Target, small ribosomal subunit protein uS8: MKLLSQMFTTLRNGQLARKQIVLVPYSNFCWNILNVLLVHGYIQGIQKNNQTILIILKYIDGGPAIHELKQVSRSSQRVYKPWNRLNLYQQGLGIVLVSTSKGILPSAKAFEYKIGGEVLCQVF

Starting nanobody, numbered sequentially along its chain: DVQLVESGGGLVQPGGSLRLSCAASESITRYLYMAWYRQGPGEQRELVAVISRLDSTDYADSVKGRFTISRDNAKNMVYLLMSNLRPEDTAVYYCNRDNRDPWGQGTQVTVSS

Predicted structure:
Amino acid sequence: MKLLSQMFTTLRNGQLARKQIVLVPYSNFCWNILNVLLVHGYIQGIQKNNQTILIILKYIDGGPAIHELKQVSRSSQRVYKPWNRLNLYQQGLGIVLVSTSKGILPSAKAFEYKIGGEVLCQVF
Amino acid sequence: DVQLVESGGGLVQPGGSLRLSCAASESITRYLYMAWYRQGPGEQRELVAVISRLDSTDYADSVKGRFTISRDNAKNMVYLLMSNLRPEDTAVYYCNRDNRDPWGQGTQVTVSS
Repeated sequence: MKLLSQMFTTLRNGQLARKQIVLVPYSNFCWNILNVLLVHGYIQGIQKNNQTILIILKYIDGGPAIHELKQVSRSSQRVYKPWNRLNLYQQGLGIVLVSTSKGILPSAKAFEYKIGGEVLCQVF
Repeated sequence: DVQLVESGGGLVQPGGSLRLSCAASESITRYLYMAWYRQGPGEQRELVAVISRLDSTDYADSVKGRFTISRDNAKNMVYLLMSNLRPEDTAVYYCNRDNRDPWGQGTQVTVSS
């Protein structure tokens, strides 16, 4: 969870500073989350280099593609939900990411596949 | 195919400074980013600094505050100003676009202990 919160801080600060590229330390967990952000159009690209992930930030109409990153599950209080409780996250803006046995998925897909897991964050 | 020629390396004492240069055989403005990498003895190549086409920069934690990447698009040059050098900065330094072939021969930086 430490690297995840550090990555979110780097993404927020990079967007506020209008950076095109930011670097975060590599972890498989962060890499998988970034892939989901990439597929959903919140970042432009990612590349890993042994110990580092290079993230290409995305801007739409002069503003950041990521408006807010809200961490849900934290080291001090983990948040796990069965699949049938994941529809509660479908009424908010953007997407909610869930760590499941099938990988990192948006809550809508986890609900569709009937798979519960740890609710990581909300991105809009 | 682009050719990349690194230069400016050498032997320095701890706390010293060096400025590395990278000459590209084609326009660097066509690439989304240029970057500096380094490879110590028996280690894998490590990305240390990146500069985007719009001059946005970032650095690995190990070199933040000590290294500065810059470029000159008219000359197709990328630079790395290294200050407050430490023995652990000893490596062959390479520049590249997109972490892909071909690579230059690199330039050796040695910081004496």

All structures and binding outcomes here are computed predictions, not measurements.

## Trial 1

Tighter or looser binding after S52A+D101G, compared with the starting design, the first reference?

Prediction: Tighter, and this variant becomes the reference. In CDR2, S52 hydrogen-bonds to target Q20. Alanine gives up that bond but stays against Q20 and adds contact with target I21, a hydrophobic neighbor that may suit a methyl group better than a hydroxyl. Binder L54 loses its hold on Q20. Position 101, in CDR3, has no lasting target contact before or after, though either change could account for the gain.

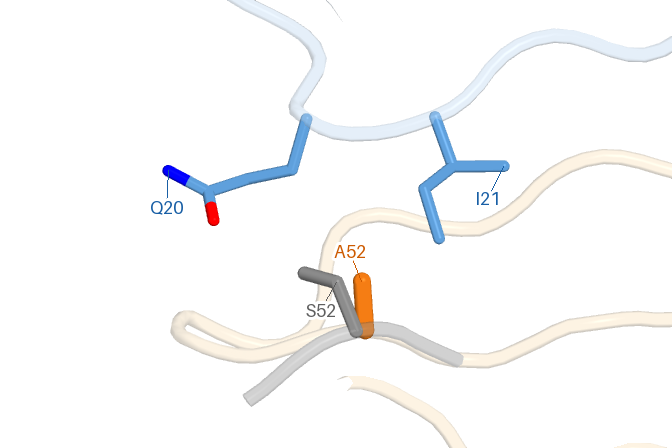
S52A beside target Q20 and I21, with the old side chain gray, the new one orange and target residues blue. Only one of the repeated predictions is pictured each time, with dashes for its possible hydrogen bonds; the description keeps to bonds found in a majority of the models.

## Trial 2

Can you say whether the binder attaches better than the reference after L32V+A52G+R53Q+Y59D?

Prediction: No, it attaches far less well, with no reliable bound structure. In the reference, CDR1 residue L32 rests on target I56 and A52 on target Q20 and I21, while R53 and Y59 only graze the target. Shortening both 32 and 52 may remove useful nonpolar contact.

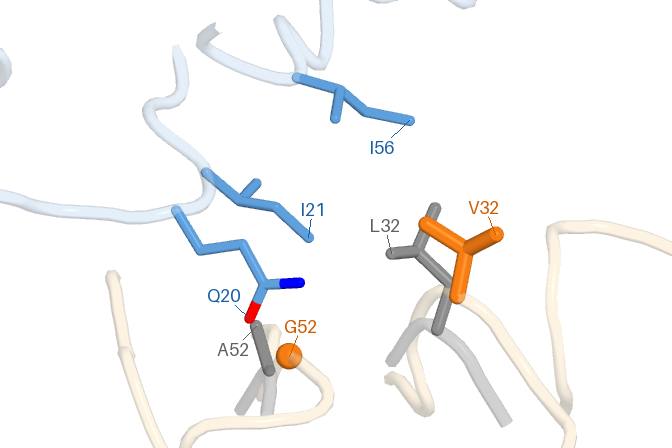
L32V and A52G with target Q20, I21 and I56.

## Trial 3

True or false: the Y33P+V50A+L54A+N99G variant would outperform the reference in binding.

Prediction: False, it would badly underperform, and its placement is uncertain. Y33 in CDR1 covers target I21, Q47 and L54 and hydrogen-bonds to Q47, while V50 in CDR2 meets target I21 and L23. Proline and alanine probably leave this largely hydrophobic strand surface underfilled. Binder L54 and N99 have only marginal contacts to lose.

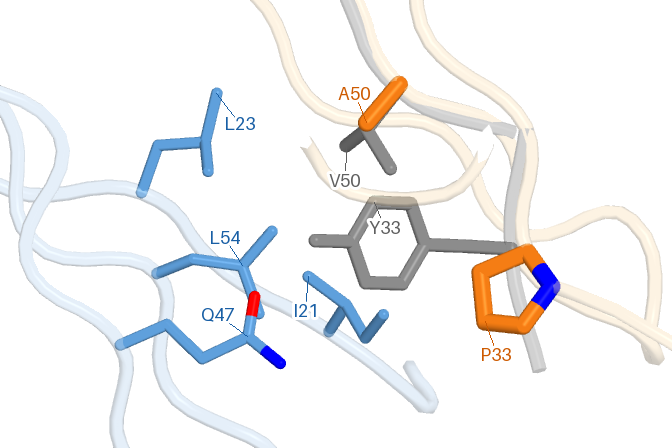
Y33P and V50A, laid onto the reference pose, with target I21, L23, Q47 and L54.

## Trial 4

Tighter or looser binding after L32F+D55G?

Prediction: Tighter, so both changes join the reference. F32 gives up leucine's contact with target I56 and only brushes target I21, while G55 comes just within reach of target Q20. More happens nearby: binder L54 regains its contact and backbone hydrogen bond with Q20, and the T57 backbone bonds to target K19, although S56 loses some contact with Q20. Glycine may let CDR2 settle against this target loop, but its effect cannot be separated from that of F32.

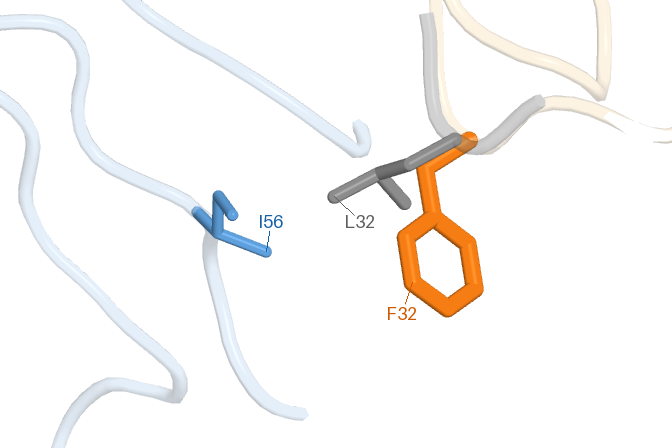
L32F with target I56.

## Trial 5

Does the binder attach better than the reference after R53H+L54T?

Prediction: No, it attaches much less well, and no dependable complex emerges. R53 only skims target Q20, but binder L54 lies against it and bonds to it through the backbone. Threonine is shorter and branches close to the backbone, which might disturb that arrangement, though histidine could also be responsible.

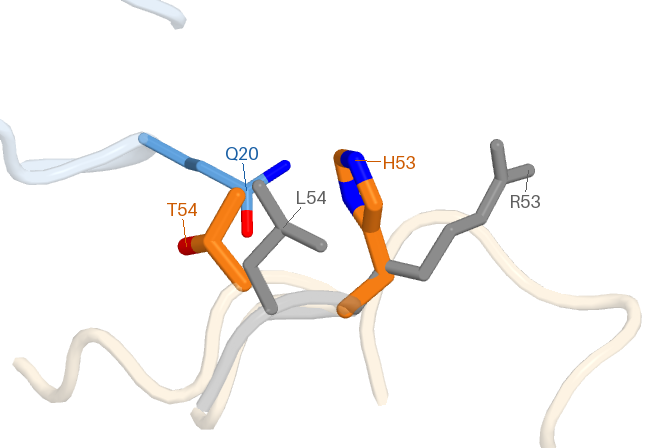
L54T and R53H, laid onto the reference pose, with target Q20.

## Trial 6

True or false: the V50M+L54F+G55L+D58W variant would bind better than the reference.

Prediction: False, it would fall far behind, with no clear binding position. D58 forms a salt bridge with target K19, touches target V22 and L23, and hydrogen-bonds to the L23 backbone. Tryptophan has no charge for that bridge. The other changes add bulk by target I21, L23 and Q20, so crowding may compound the loss.

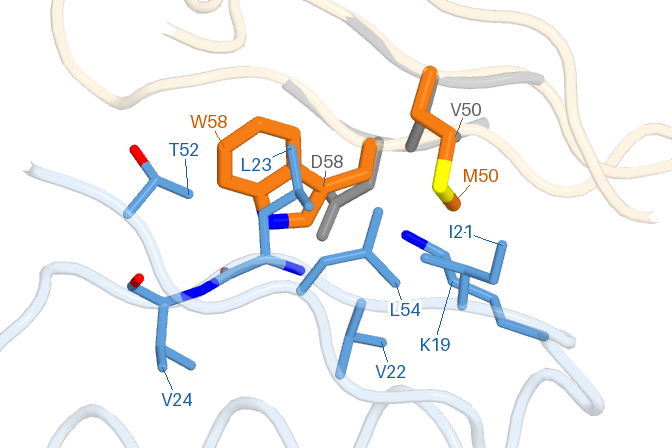
D58W and V50M, laid onto the reference pose, with target residues including K19, I21, V22 and L23.

## Trial 7

Tighter or looser binding after V50L+T57Y?

Prediction: Much looser, and the docking is unreliable. Leucine is hydrophobic like V50 but longer, and may not fit against target I21 and L23. T57 bonds to target K19 through its backbone, which tyrosine could also do in principle, so any harm from the ring may be indirect.

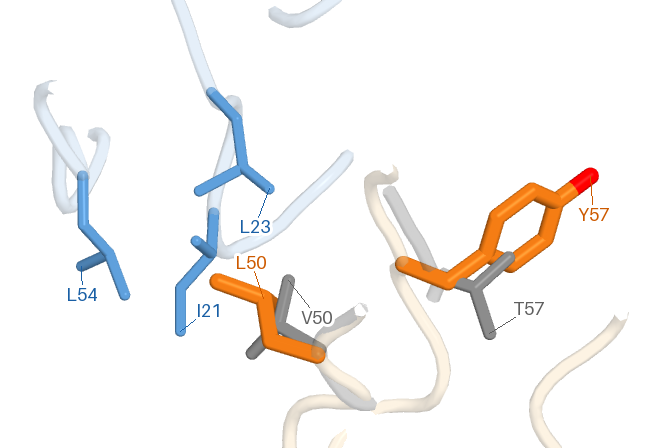
V50L and T57Y, laid onto the reference pose, with target I21, L23 and L54.

## Trial 8

Would you say the binder attaches better than the reference after A52M+N99Y?

Prediction: No, it attaches far less well and finds no convincing position. A52 already reaches target Q20 and I21 with a single methyl group, so methionine may have too little room. Tyrosine also adds bulk in CDR3, where N99 just brushes target Q47.

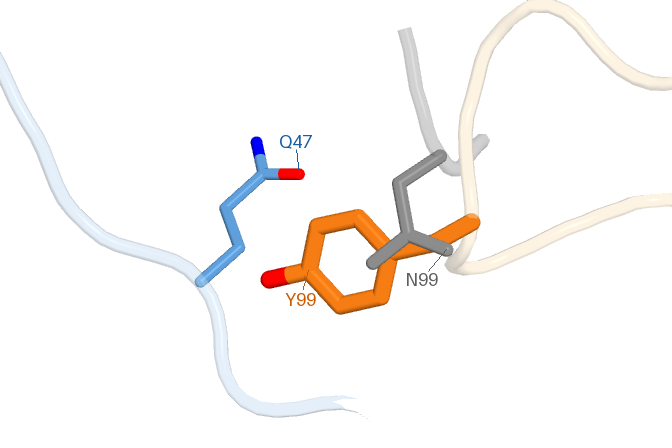
N99Y, laid onto the reference pose, with target Q47.

## Trial 9

True or false: the A52F+L54W variant would outperform the reference in binding.

Prediction: False, it would underperform by a wide margin, with no trustworthy complex. Both original residues sit against target Q20, and A52 also meets target I21. Two large rings here could push CDR2 away from the target and break its hydrogen bonds.

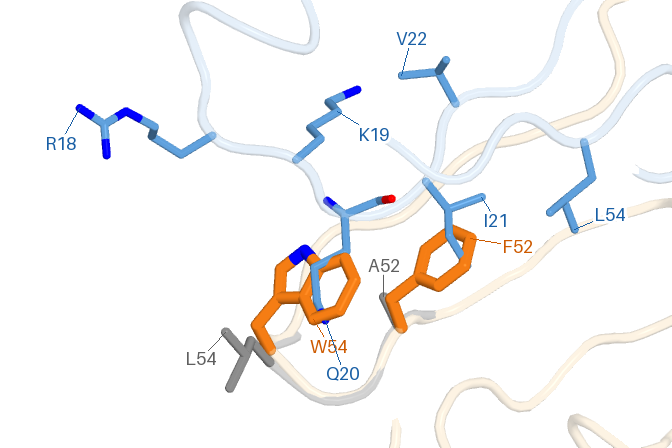
A52F and L54W, laid onto the reference pose, with target residues including K19, Q20, I21 and V22.

## Trial 10

Tighter or looser binding after A52V+T57I?

Prediction: Far looser, and the bound arrangement is in doubt. Even valine may be too wide for the space A52 fills beside target Q20 and I21. Isoleucine also removes the hydroxyl from T57, whose backbone bonds to target K19, so the cause is not isolated.

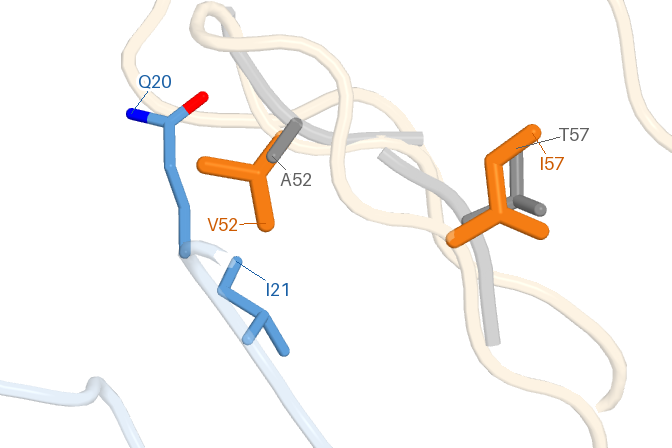
A52V and T57I, laid onto the reference pose, with target Q20 and I21.

## Trial 11

Can you tell whether the binder attaches better than the reference after T29S+M34W+R53N+N99G?

Prediction: Yes, it attaches better, and all four changes carry forward. Where R53 only grazes target Q20, N53 hydrogen-bonds to it, a natural pairing of two amides. S56 recovers its contact with Q20, while T57 loses its backbone bond to target K19. CDR1 positions 29 and 34 make no consistent target contact either way, and G99 stays at the fringe of target Q47. The new bond is a plausible contributor, but the gain belongs to the set.

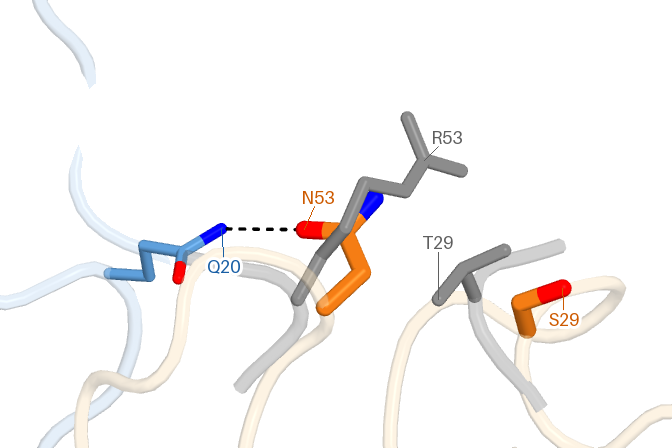
R53N and T29S with target Q20.

## Trial 12

True or false: the Y33W+V50I+S56V+D58S variant would beat the reference at binding.

Prediction: False, it would do far worse, and its position on the target is unresolved. Valine lacks the hydroxyl with which S56 bonds to the backbone of target Q20, and serine cannot keep the salt bridge from D58 to target K19. W33 and I50 remain hydrophobic but may be oversized next to target I21.

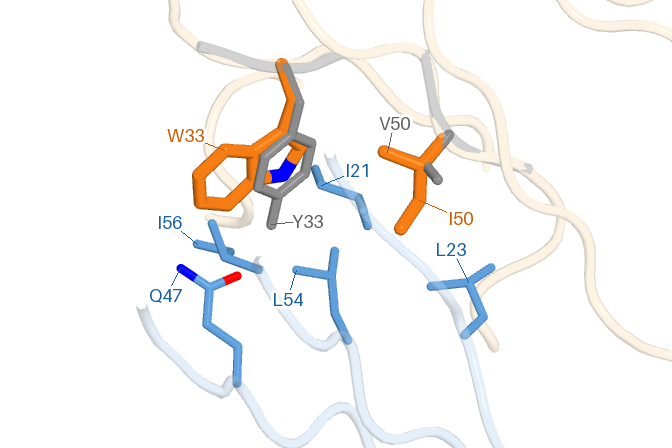
Y33W and V50I, laid onto the reference pose, with target I21, L23, Q47, L54 and I56.

## Trial 13

Tighter or looser binding after Y33D+S56E+D58N+Y59L?

Prediction: Much looser, with no credible docking. D33 puts a charge where a ring covers target I21 and L54. N58 keeps the shape of aspartate but loses its charge pairing with target K19, and E56 is probably too long to repeat serine's bond to the target Q20 backbone. Y59 has only a faint contact with target L23 to lose.

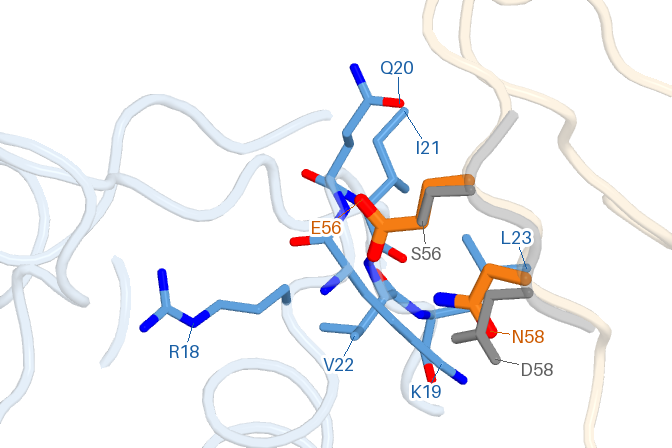
S56E and D58N, laid onto the reference pose, with target residues including K19, Q20, V22 and L23.

## Trial 14

Does the binder attach better than the reference after Y33F+A52S?

Prediction: No, it attaches far less well, and the modelled complex is unreliable. Phenylalanine keeps the ring of Y33 but lacks its hydroxyl, the likely partner of target Q47. Serine returns a polar group to the space by target Q20 and I21. Because the starting design docks with S52, suspicion leans toward the missing tyrosine hydroxyl, without proof.

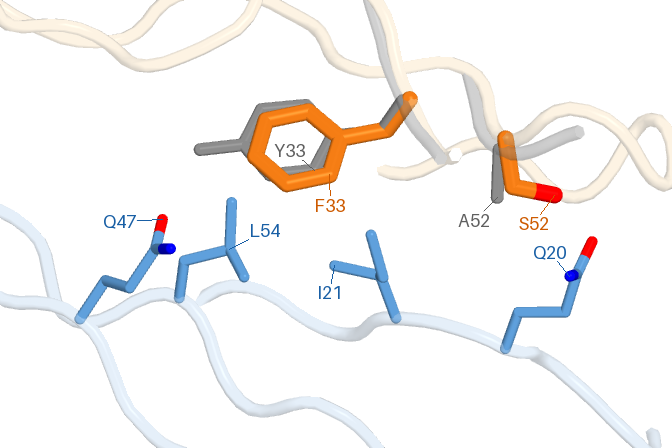
Y33F and A52S, laid onto the reference pose, with target Q20, I21, Q47 and L54.

## Trial 15

True or false: the F32P+A52S+N53S+D98N variant would outperform the reference in binding.

Prediction: False, it would trail badly, with no settled binding mode. In the current reference, F32 lies against both target I21 and I56, a span proline is unlikely to cover. S52 is more polar beside I21, and S53 may be too short to keep the hydrogen bond to target Q20. D98, in CDR3, only skims target Q47.

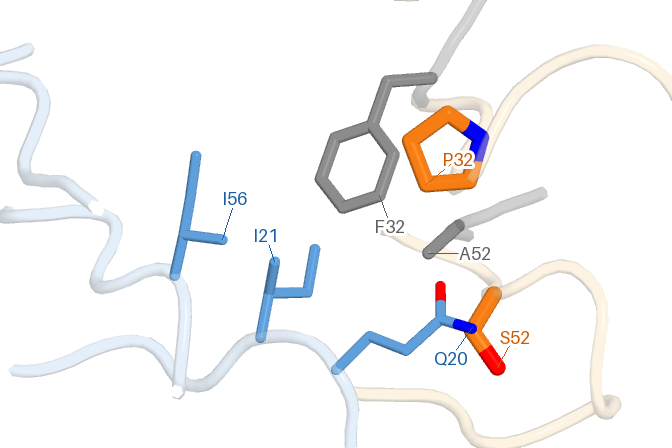
F32P and A52S with target Q20, I21 and I56.

## Trial 16

Tighter or looser binding after F32M+G55R?

Prediction: Far looser, although the variant still docks. M32 keeps contact with target I56 but not target I21, and R55, like glycine, only grazes target Q20. Elsewhere, A52 parts from I21 and N53 loses its hydrogen bond to Q20. Losing the ring or the flexible glycine may shift CDR2 enough to weaken both contacts.

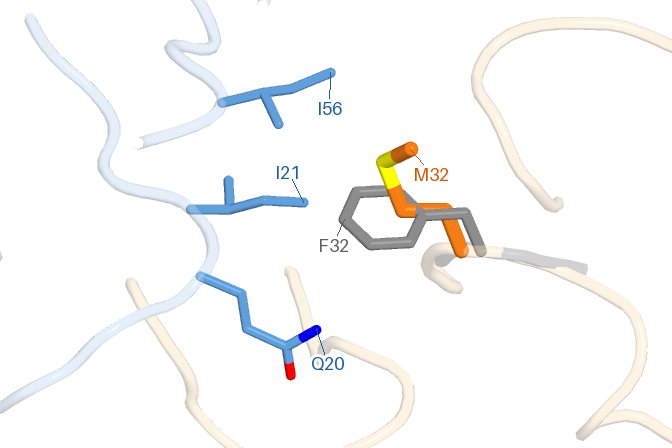
F32M with target Q20, I21 and I56.

## Trial 17

Would you say the binder attaches better than the reference after Y33H+S56G?

Prediction: No, it attaches much less well and cannot be placed with confidence. Histidine is smaller and more polar than Y33, so it may neither cover target I21 and L54 nor reach target Q47. Glycine removes the S56 side chain, which touches target K19 and Q20 and bonds to the Q20 backbone.

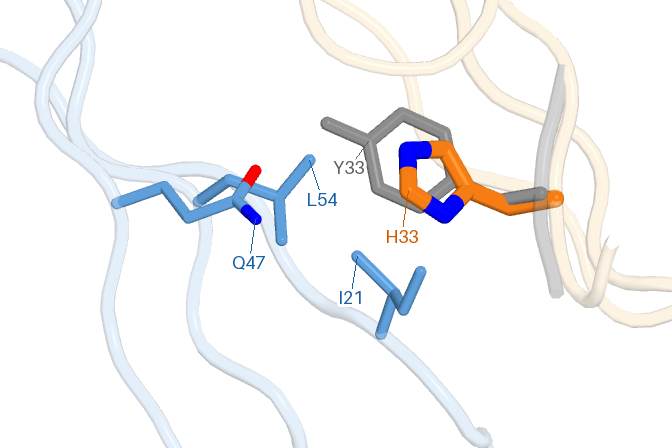
Y33H, laid onto the reference pose, with target I21, Q47 and L54.

## What the target wants

The best design comes from trial 11 and carries T29S+L32F+M34W+S52A+R53N+D55G+N99G+D101G. It has a confidently modelled interface and is predicted to bind far better than the starting design.

Final sequence: DVQLVESGGGLVQPGGSLRLSCAASESISRYFYWAWYRQGPGEQRELVAVIANLGSTDYADSVKGRFTISRDNAKNMVYLLMSNLRPEDTAVYYCNRDGRGPWGQGTQVTVSS

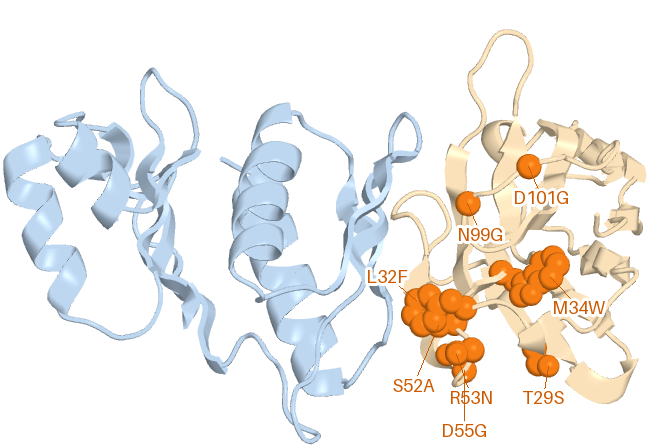
The whole final complex, with the target pale blue, the binder pale orange and side chains that differ from the start as orange spheres.

On the target's strands, the predictions favor closely fitted hydrophobic side chains: F32 across target I21 and I56, V50 against target I21 and L23, and a small A52 beside I21. Y33 supplies both a ring for target I21 and L54 and a hydrogen bond to target Q47.

Around target K19 and Q20, they favor compact polar groups in CDR2. N53 and S56 hydrogen-bond to Q20, as does the backbone of binder L54, with glycine following at 55. D58 offers a negative charge to K19 and bonds to the target L23 backbone. Framework residues Y37, Q44, R45 and L47 hold target N49 and N50, but no trial tests them. CDR3 makes little direct contact.

Since every trial combines changes, the lessons for single positions remain inferences. The predictions favor keeping Y33, V50, S56 and D58, and avoiding bulk at 52 and 55, large rings at 54 and loss of the charge at 58.